Side-chain changes in a minibinder against dTTP/UTP pyrophosphatase

The target is a dTTP/UTP pyrophosphatase from Gammaproteobacteria: MQPIILASASPRRAELLRQLGLSFTTMALDIDETPGQGEAPADYVTRLAREKAVAGYELAGEAEALVLGSDTSVVLDDRILGKPHSREAAVAMLQDLSGRRHQVMTGVALAGAGICRVRLSVTEVSFRVLAPGEIQAYCDTGEPMDKAGGYGIQGKGGAFVRQIQGSYSAVVGLPLDITAELLADAGVPVWKYWIS

The starting binder has 83 residues: RRLHYTGAERKVLREFEQLVRKLARYLRETEGGEEAAEEFERMIRDDEELPYLEPEDRIGRALEIFKIVRARQAERLRRRRGQ

Structure prediction before any mutation:
Amino acid sequence: MQPIILASASPRRAELLRQLGLSFTTMALDIDETPGQGEAPADYVTRLAREKAVAGYELAGEAEALVLGSDTSVVLDDRILGKPHSREAAVAMLQDLSGRRHQVMTGVALAGAGICRVRLSVTEVSFRVLAPGEIQAYCDTGEPMDKAGGYGIQGKGGAFVRQIQGSYSAVVGLPLDITAELLADAGVPVWKYWIS
Amino acid sequence: RRLHYTGAERKVLREFEQLVRKLARYLRETEGGEEAAEEFERMIRDDEELPYLEPEDRIGRALEIFKIVRARQAERLRRRRGQ
């Protein structure tokens, strides 16, 4: 089997990829994640996913490697909610999300010799109305600070989510359905590891 | 050979051009890298297939060419060390 590399420092993406039953290594990248001027959120996440996968392939130096790159954005009213850079920013983000629908967009790219394919997953996430004390307590946990949109669906922030329309794994950070399809198309059908 | 691309396809073509420059820059920073980078740039420029590929397929082709250049670079370095 070709070496598989996850070009992400995200423990959530590594955990999700592990669920597919593959052996892989991880690689942290330092790329410029600045959105382009006027860049639509869908274009942004797909571009970053591709850039991460290609940069990972370049850095790995293994000619036969397949490299997964991914990028996730929380989108409200066509604007990207990044990671909060203060407790106050996290509170403001959760106030904006309270009682509303938002989108989680995740791009996934696979890069290798002769291959660079990118897919987009868009999931609608609905929050219940959040009490002000609830928002304050959540932000005091610190959980928001390394998460797009100021919340994590797998953690305490899962208590805010009323409904998901789309892919749960994409909201966490790696849509497993698309990832399995990309790998199969590249000659690595993940199910082969399930039957041995 | 296609004459017109959509806006989305043009964005992918710009990404392709950007990534080719980044790959060449990366090569220049490696041992024996100036020769490798020049070879890479020449192979991209001269590739008979690239102008006929759809935009999304061009990035994959560039990675294939990059693989070839890296293999040749590694062989040249092995020969120099083996004397």
């Amino acid at each position: 089997m070709q070496p598989i590399i996850l070009a992400s420092a995200s423990p959530r993406r590594a955990e999700l990829l592990r669920q597919l039953g593959l052996s892989f290594t991880t690689m942290a990248l330092d790329i410029d994640e600045t959105p382009g001027q006027g860049e639509a959120p869908a274009d942004y996440v797909t571009r970053l996913a591709r850039e991460k996968a290609v940069a990972g392939y370049e850095l790995a130096g293994e000619a036969e490697a397949l490299v997964l790159g991914s990028d996730t954005s929380v989108v409200l009213d066509d604007r990207i909610l990044g990671k909060p850079h203060s407790r106050e920013a996290a509170v403001a983000m959760l106030q904006d999300l309270s009682g509303r629908r938002h989108q989680v967009m995740t791009g996934v790219a696979l890069a290798g010799a002769g291959i660079c394919r990118v897919r987009l997953s868009v999931t609608e996430v609905s929050f219940r109305v959040l009490a002000p004390g609830e928002i304050q307590a959540y932000c005091d946990t610190g959980e928001p600070m390394d998460k797009a949109g100021g919340y994590g669906i797998q953690g305490k922030g899962g208590a805010f989510v009323r409904q998901i329309q789309g892919s749960y794994s994409a909201v966490v950070g790696l849509p497993l359905d698309i990832t399995a399809e990309l790998l199969a198309d590249a000659g690595v059908p993940v199910w082969k590891y399930w039957i041995s | 050979r296609r004459l017109h691309y959509t806006g989305a396809e043009r964005k992918v073509l710009r990404e392709f051009e950007q990534l080719v420059r980044k790959l060449a820059r990366y090569l220049r920073e490696t041992e024996g890298g100036e020769e490798a980078a020049e070879e890479f740039e020449r192979m991209i420029r001269d590739d008979e297939e690239l102008p006929y590929l759809e935009p999304e397929d061009r990035i994959g082709r560039a990675l294939e060419i990059f693989k070839i250049v890296r293999a040749r670079q590694a062989e040249r370095l092995r020969r120099r060390r083996g004397q």

The target site spans a helical face from Asp43 to Leu59, the loop after it, and strand and loop residues from Ala111 to Val118. All structures and binding changes here are computed predictions, not measurements. Each variant alters the parent sequence, meaning the best binder so far. The starting binder cannot be placed confidently on the target, so its contacts are unknown.

1. Glutamate 15, in the binder's first helix, goes to serine. When introduced into this binder, the substitution is predicted to impair binding. It removes a negative charge, but neither version has a reliable pose to explain the loss.

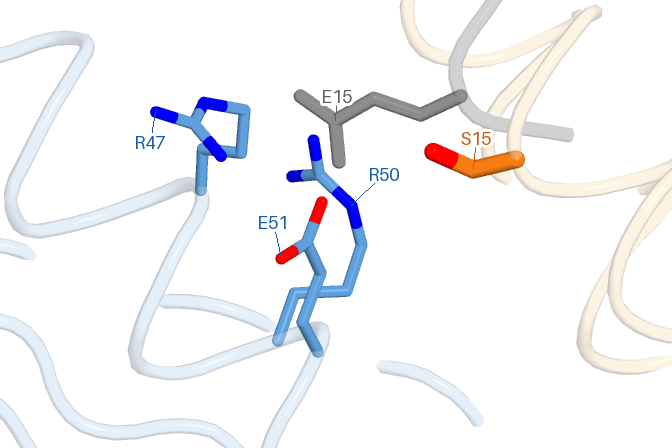
Glutamate 15 (old side chain, gray) to serine (new, orange), with target Arg47, Arg50 and Glu51 in blue. Here and below, any dashes link polar atoms that lie close in one sampled model; a bond that most other predictions lack is treated as absent in the text.

2. This variant combines lysine 11 to glutamate and glutamate 15 to serine in helix 1 with glutamate 56 to proline in helix 3. When you put all three into the binder, predicted affinity falls. The pose remains uncertain, so contacts offer no explanation.

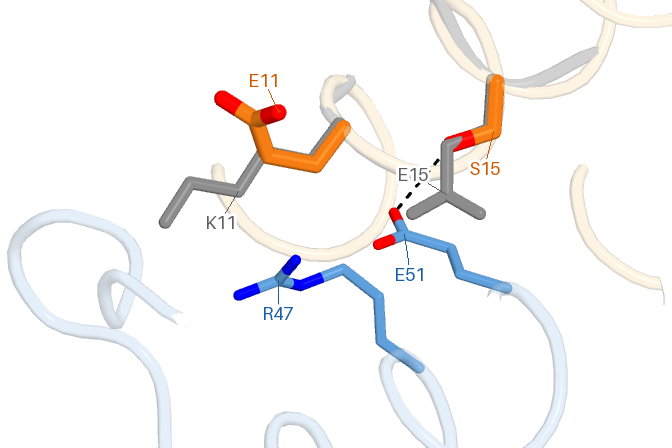
Glutamate 15 to serine and lysine 11 to glutamate, with the binders superposed beside target Arg47 and Glu51.

3. Aspartate 57 to glycine removes a side chain from helix 3. Honestly, the mutant looks like a wash in the prediction. It has no dependable pose either, and the starting binder remains the parent sequence.

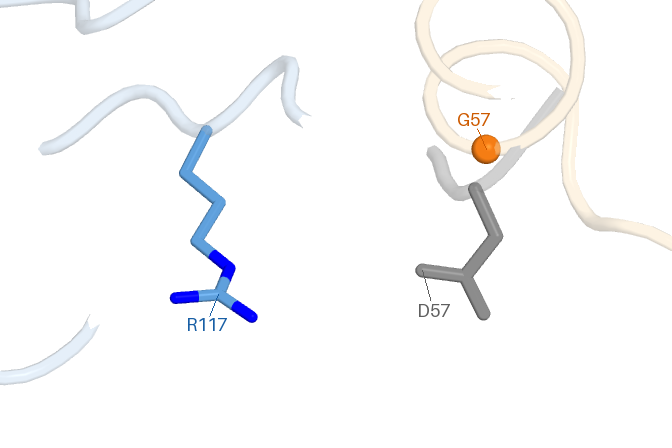
Aspartate 57 to glycine, with target Arg117.

4. Lysine 22 to arginine keeps a positive charge on helix 1. After this substitution, the binder is predicted to hold the target more tightly than the parent sequence does, and the change carries forward. A confident pose appears, with Arg22 resting against target Ala55 and forming a salt bridge to Glu58. Arginine's broad guanidinium group probably engages that carboxylate better than lysine's amine can.

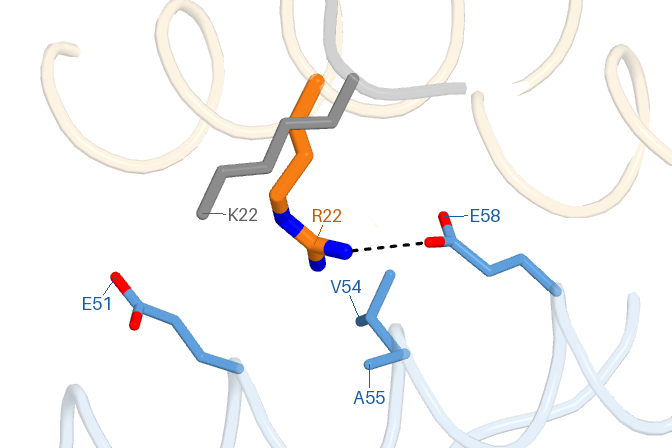
Lysine 22 to arginine, with target Glu51, Val54, Ala55 and Glu58.

5. Glycine 60 to alanine adds a methyl group where helix 3 makes a backbone-to-backbone hydrogen bond with target Gly114. In this binder, the substitution impairs modelled binding. Ala60 keeps the bond and touches target Gly114, Ile115 and Cys116, but binder Tyr26 loses target Glu58, and binder Leu63 loses target Ala111. The methyl may wedge apart closely fitting surfaces.

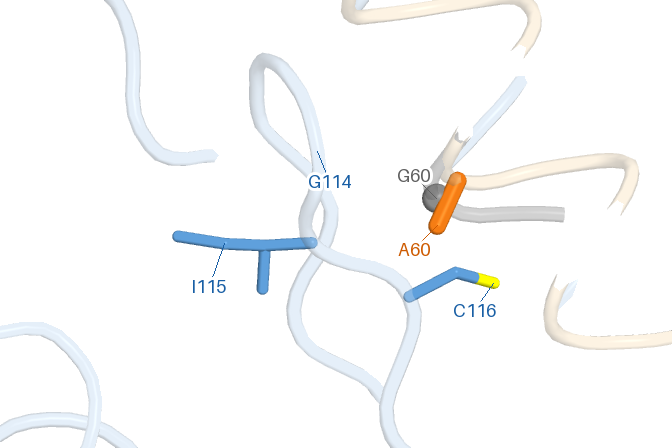
Glycine 60 to alanine, with target Gly114, Ile115 and Cys116.

6. Lysine 67 to glutamine changes a helix 3 residue that touches target Ala63 and Ala113 and pairs with target Glu64. When you put it in, predicted affinity holds. Gln67 lies against target Tyr57 and Ala63, while binder Tyr26 and Leu63 lose some contacts. The salt bridge seems dispensable, though the parent sequence stays.

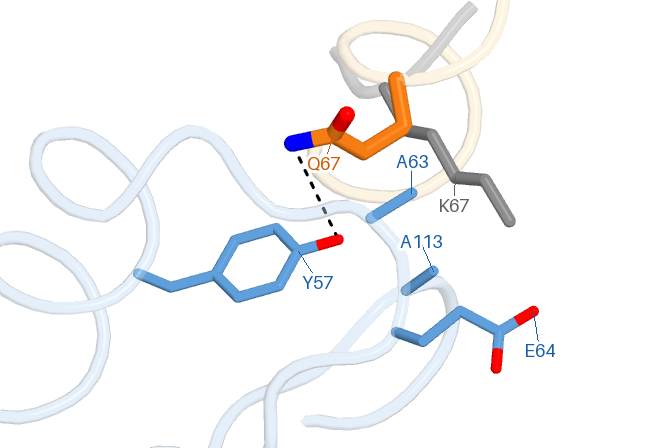
Lysine 67 to glutamine, with target Tyr57, Ala63, Glu64 and Ala113.

7. Aspartate 57 to glutamate lengthens a side chain that now forms a salt bridge with target Arg117. Honestly, the modelled mutant looks like a step backward. Glu57 finds no steady partner, and charge pairings shift elsewhere. Since glycine was tolerated here, albeit without a reliable pose, that rearrangement may matter more than the lost bridge.

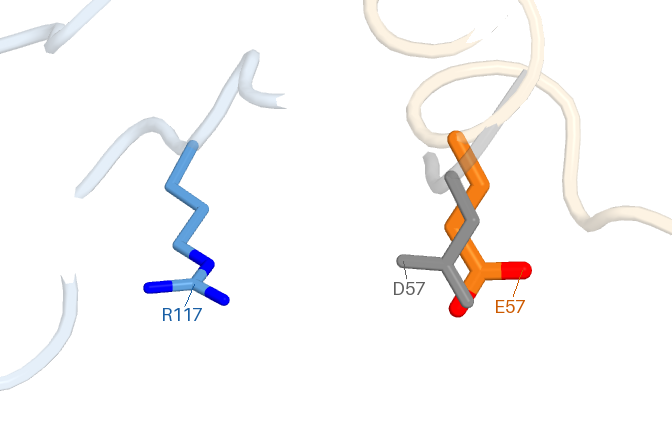
Aspartate 57 to glutamate, with target Arg117.

8. Arginine 22 to glutamate, leucine 63 to valine and lysine 67 to arginine come together. The two basic residues pair with target Glu58 and Glu64, while Leu63 on helix 3 nestles among target Val54, Tyr57, Ala111 and Gly112. After these substitutions, the predicted hold is far looser than the parent's, with no reliable pose. Repulsion between binder Glu22 and target Glu58 is plausible, but no single change is isolated.

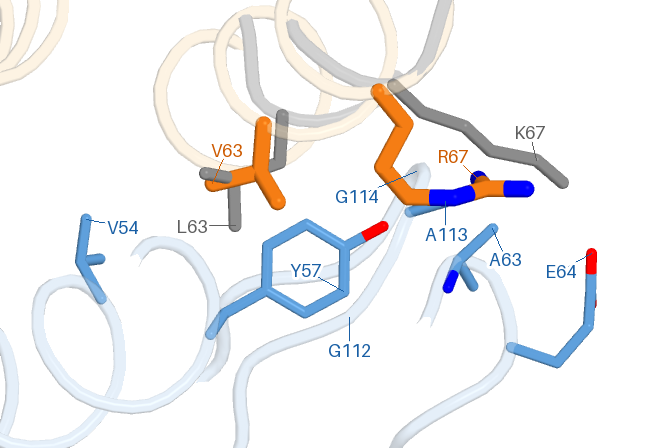
Leucine 63 to valine and lysine 67 to arginine, overlaid on the parent pose near target Val54, Tyr57 and Glu64.

9. Glycine 7 to alanine alters a helix 1 position with no lasting target contact. Introduced here, it has essentially no effect on predicted binding and is not kept. Ala7 also finds no partner, presumably because it lies outside the interface.

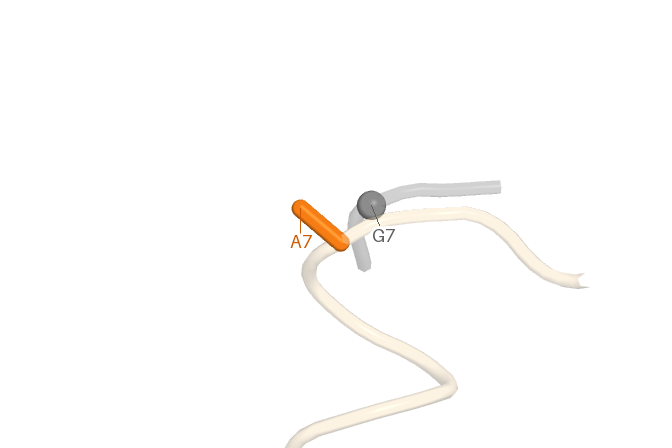
Glycine 7 to alanine, with no target residue close enough to draw.

10. Arginine 22 to isoleucine replaces the partner of target Ala55 and Glu58. When you put it into the binder, computed affinity falls sharply and the pose becomes uncertain. A short, branched hydrocarbon cannot form a salt bridge, which suggests that arginine's pairing with Glu58 anchors the binder.

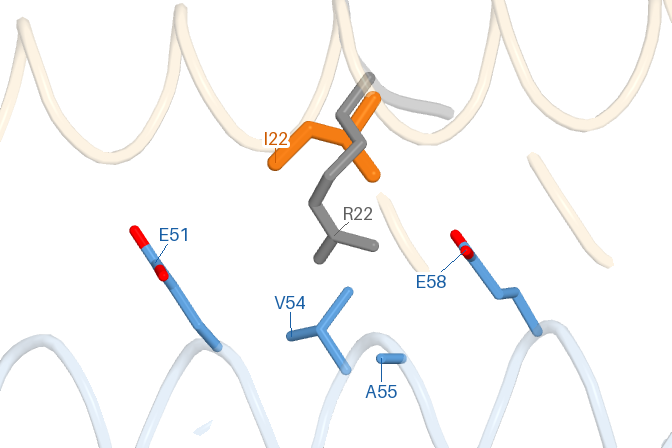
Arginine 22 to isoleucine, overlaid on the parent pose near target Ala55 and Glu58.

11. Lysine 11 to glutamine neutralizes a residue that pairs with target Asp43. Honestly, this mutant looks like an improvement in the prediction, and it becomes the parent sequence. Gln11 leans on target Arg47, which may prefer a neutral neighbor to a positive one. Binder Val12 and Leu19 gain contacts with target Arg50 and Glu58 respectively, while binder Tyr26 lets go of target Glu58 and binder Leu63 of target Val54.

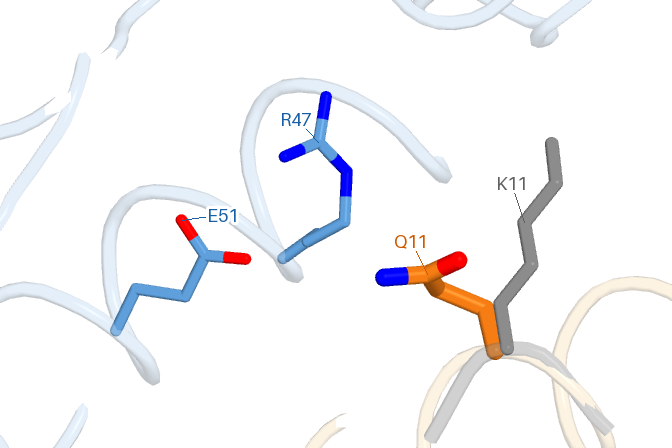
Lysine 11 to glutamine, with the binders superposed beside target Arg47 and Glu51.

12. Tyrosine 26 to arginine changes a helix 1 residue that currently has no steady contact. After the substitution, the binder is expected to hold on far more tightly than the parent sequence does, and the change is kept. Arg26 hydrogen bonds to the backbone of target Glu58, and binder Glu56 now reaches target Val118. A long, positive hydrogen-bond donor likely suits this acidic end of the target helix.

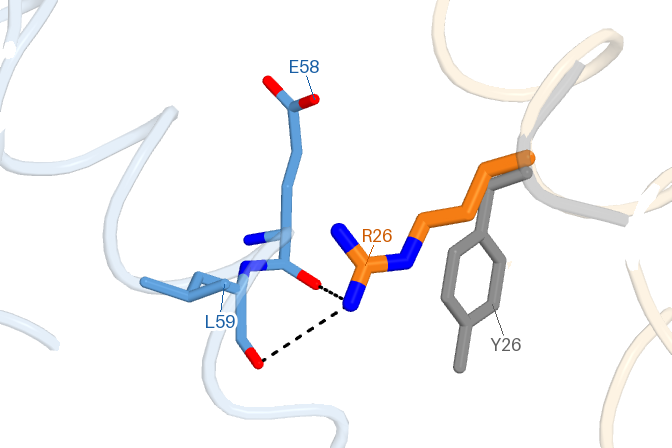
Tyrosine 26 to arginine, with target Glu58 and Leu59.

13. This variant joins glutamate 15 to tryptophan, glutamate 56 to glycine and leucine 63 to serine. Both glutamates pair with target Arg50, Glu56 also touches target Val118, and Leu63 meets target Tyr57 and Gly112. Introduced together, they severely impair predicted binding, leaving no trustworthy pose. Lost salt bridges, lost nonpolar contact and tryptophan's bulk could each contribute.

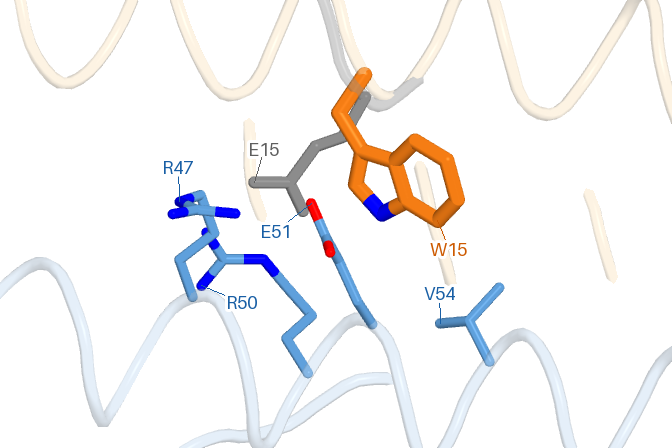
Glutamate 15 to tryptophan, overlaid on the parent pose near target Arg47, Arg50, Glu51 and Val54.

14. Lysine 67 to isoleucine revisits the residue beside target Ala63, Glu64 and Ala113. When you put this into the binder, predicted affinity falls. Ile67 touches target Tyr57 and Ala63 and loses the salt bridge, just as glutamine did at no apparent cost in an earlier parent. The contacts alone don't explain the difference.

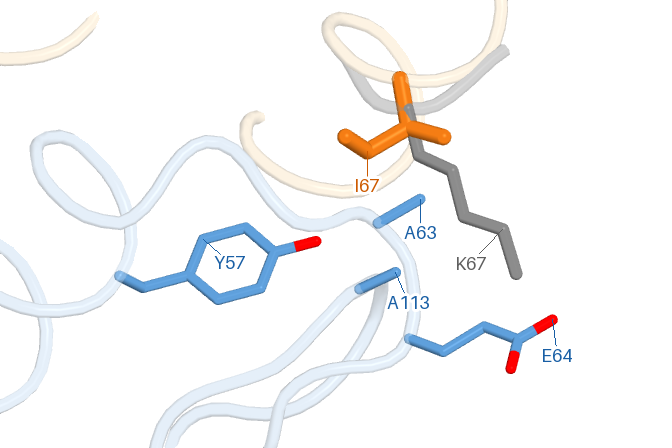
Lysine 67 to isoleucine, with target Tyr57, Ala63, Glu64 and Ala113.

15. Leucine 23 to isoleucine, glutamate 56 to leucine and lysine 67 to alanine come together. Leu23 on helix 1 touches target Glu58, Glu56 meets target Arg50 and Val118, and Lys67 meets target Ala63, Glu64 and Ala113. Honestly, the modelled mutant looks like an improvement, and all three carry forward. Ile23 has no steady contact, Leu56 keeps target Val118, Ala67 keeps target Ala63, and the binder's own Glu64 gains target Ala113. Nonpolar partners may suit Val118 and Ala63 well enough to offset the lost salt bridges, but the credit cannot be divided.

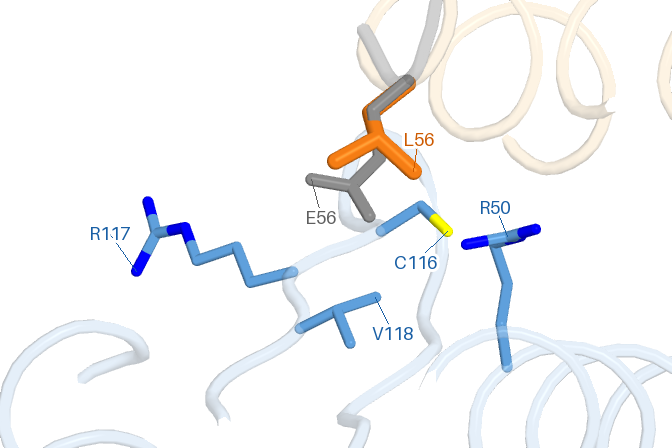
Glutamate 56 to leucine, with target Arg50, Cys116, Arg117 and Val118.

16. Glutamate 15 to aspartate shortens an acid that pairs with target Arg50 and sits near the like-charged target Glu51. Afterward, the binder is predicted to hold on about as tightly as the parent sequence, which stays. Asp15 keeps both the attraction and the repulsion, so charge seems to matter more than length.

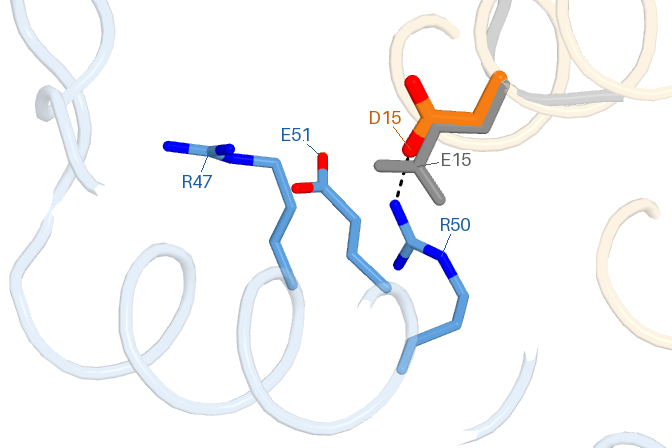
Glutamate 15 to aspartate, with target Arg47, Arg50 and Glu51.

17. Arginine 70 to phenylalanine changes a helix 3 residue that only grazes target Gly61. When introduced into this binder, it greatly impairs predicted binding, and the pose is no longer reliable. So slight a contact does not explain so large a loss.

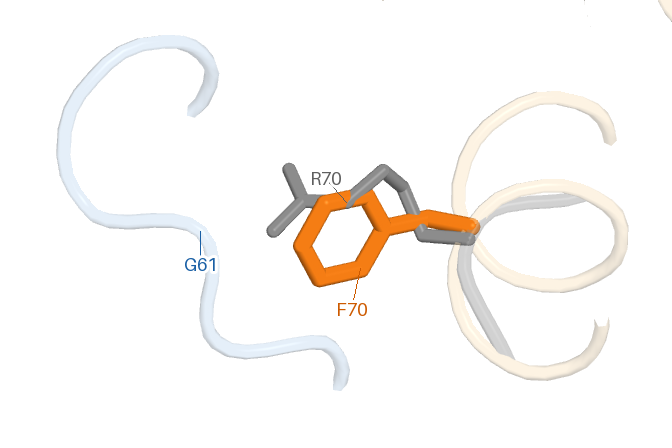
Arginine 70 to phenylalanine, overlaid on the parent pose near target Gly61.

The best design is variant 15, which has a confident modelled interface and is predicted to bind far better than the start: RRLHYTGAERQVLREFEQLVRRIARRLRETEGGEEAAEEFERMIRDDEELPYLEPLDRIGRALEIFAIVRARQAERLRRRRGQ

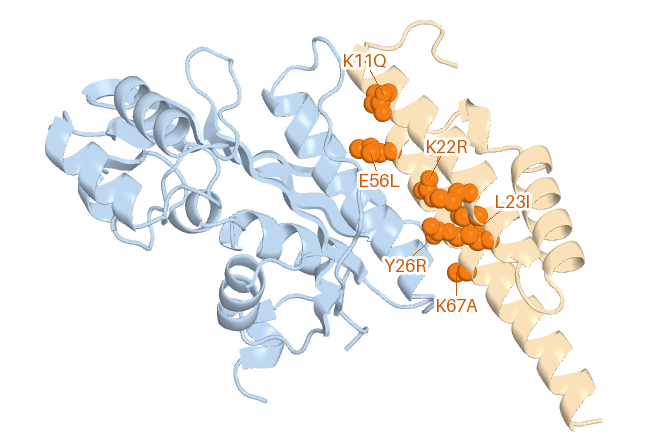
The final complex, with the target pale blue, the binder pale orange and side chains that differ from the start as orange spheres.

The predictions favor a binder that meets the target helix with polar side chains from helix 1. Arginines at binder positions 22 and 26 have the clearest support, and both end up in salt bridges with target Glu58, while binder Leu19 covers target Val54 and Glu58. Position 11 does better with neutral glutamine than lysine beside target Arg47, and position 15 accepts either acid opposite target Arg50.

On helix 3, they favor a close, largely nonpolar fit. Binder Gly60 lets the backbone bond to target Gly114. Around it, binder Leu56, Ile59, Leu63, Phe66 and Ala67 meet target Val118, Cys116, Tyr57, Glu58 and Ala63 respectively, although none of these choices is tested alone. The predictions also favor keeping binder Asp57 over glutamate, and they argue against losing arginine at 22, adding a side chain at 60, or placing isoleucine at 67 or phenylalanine at 70.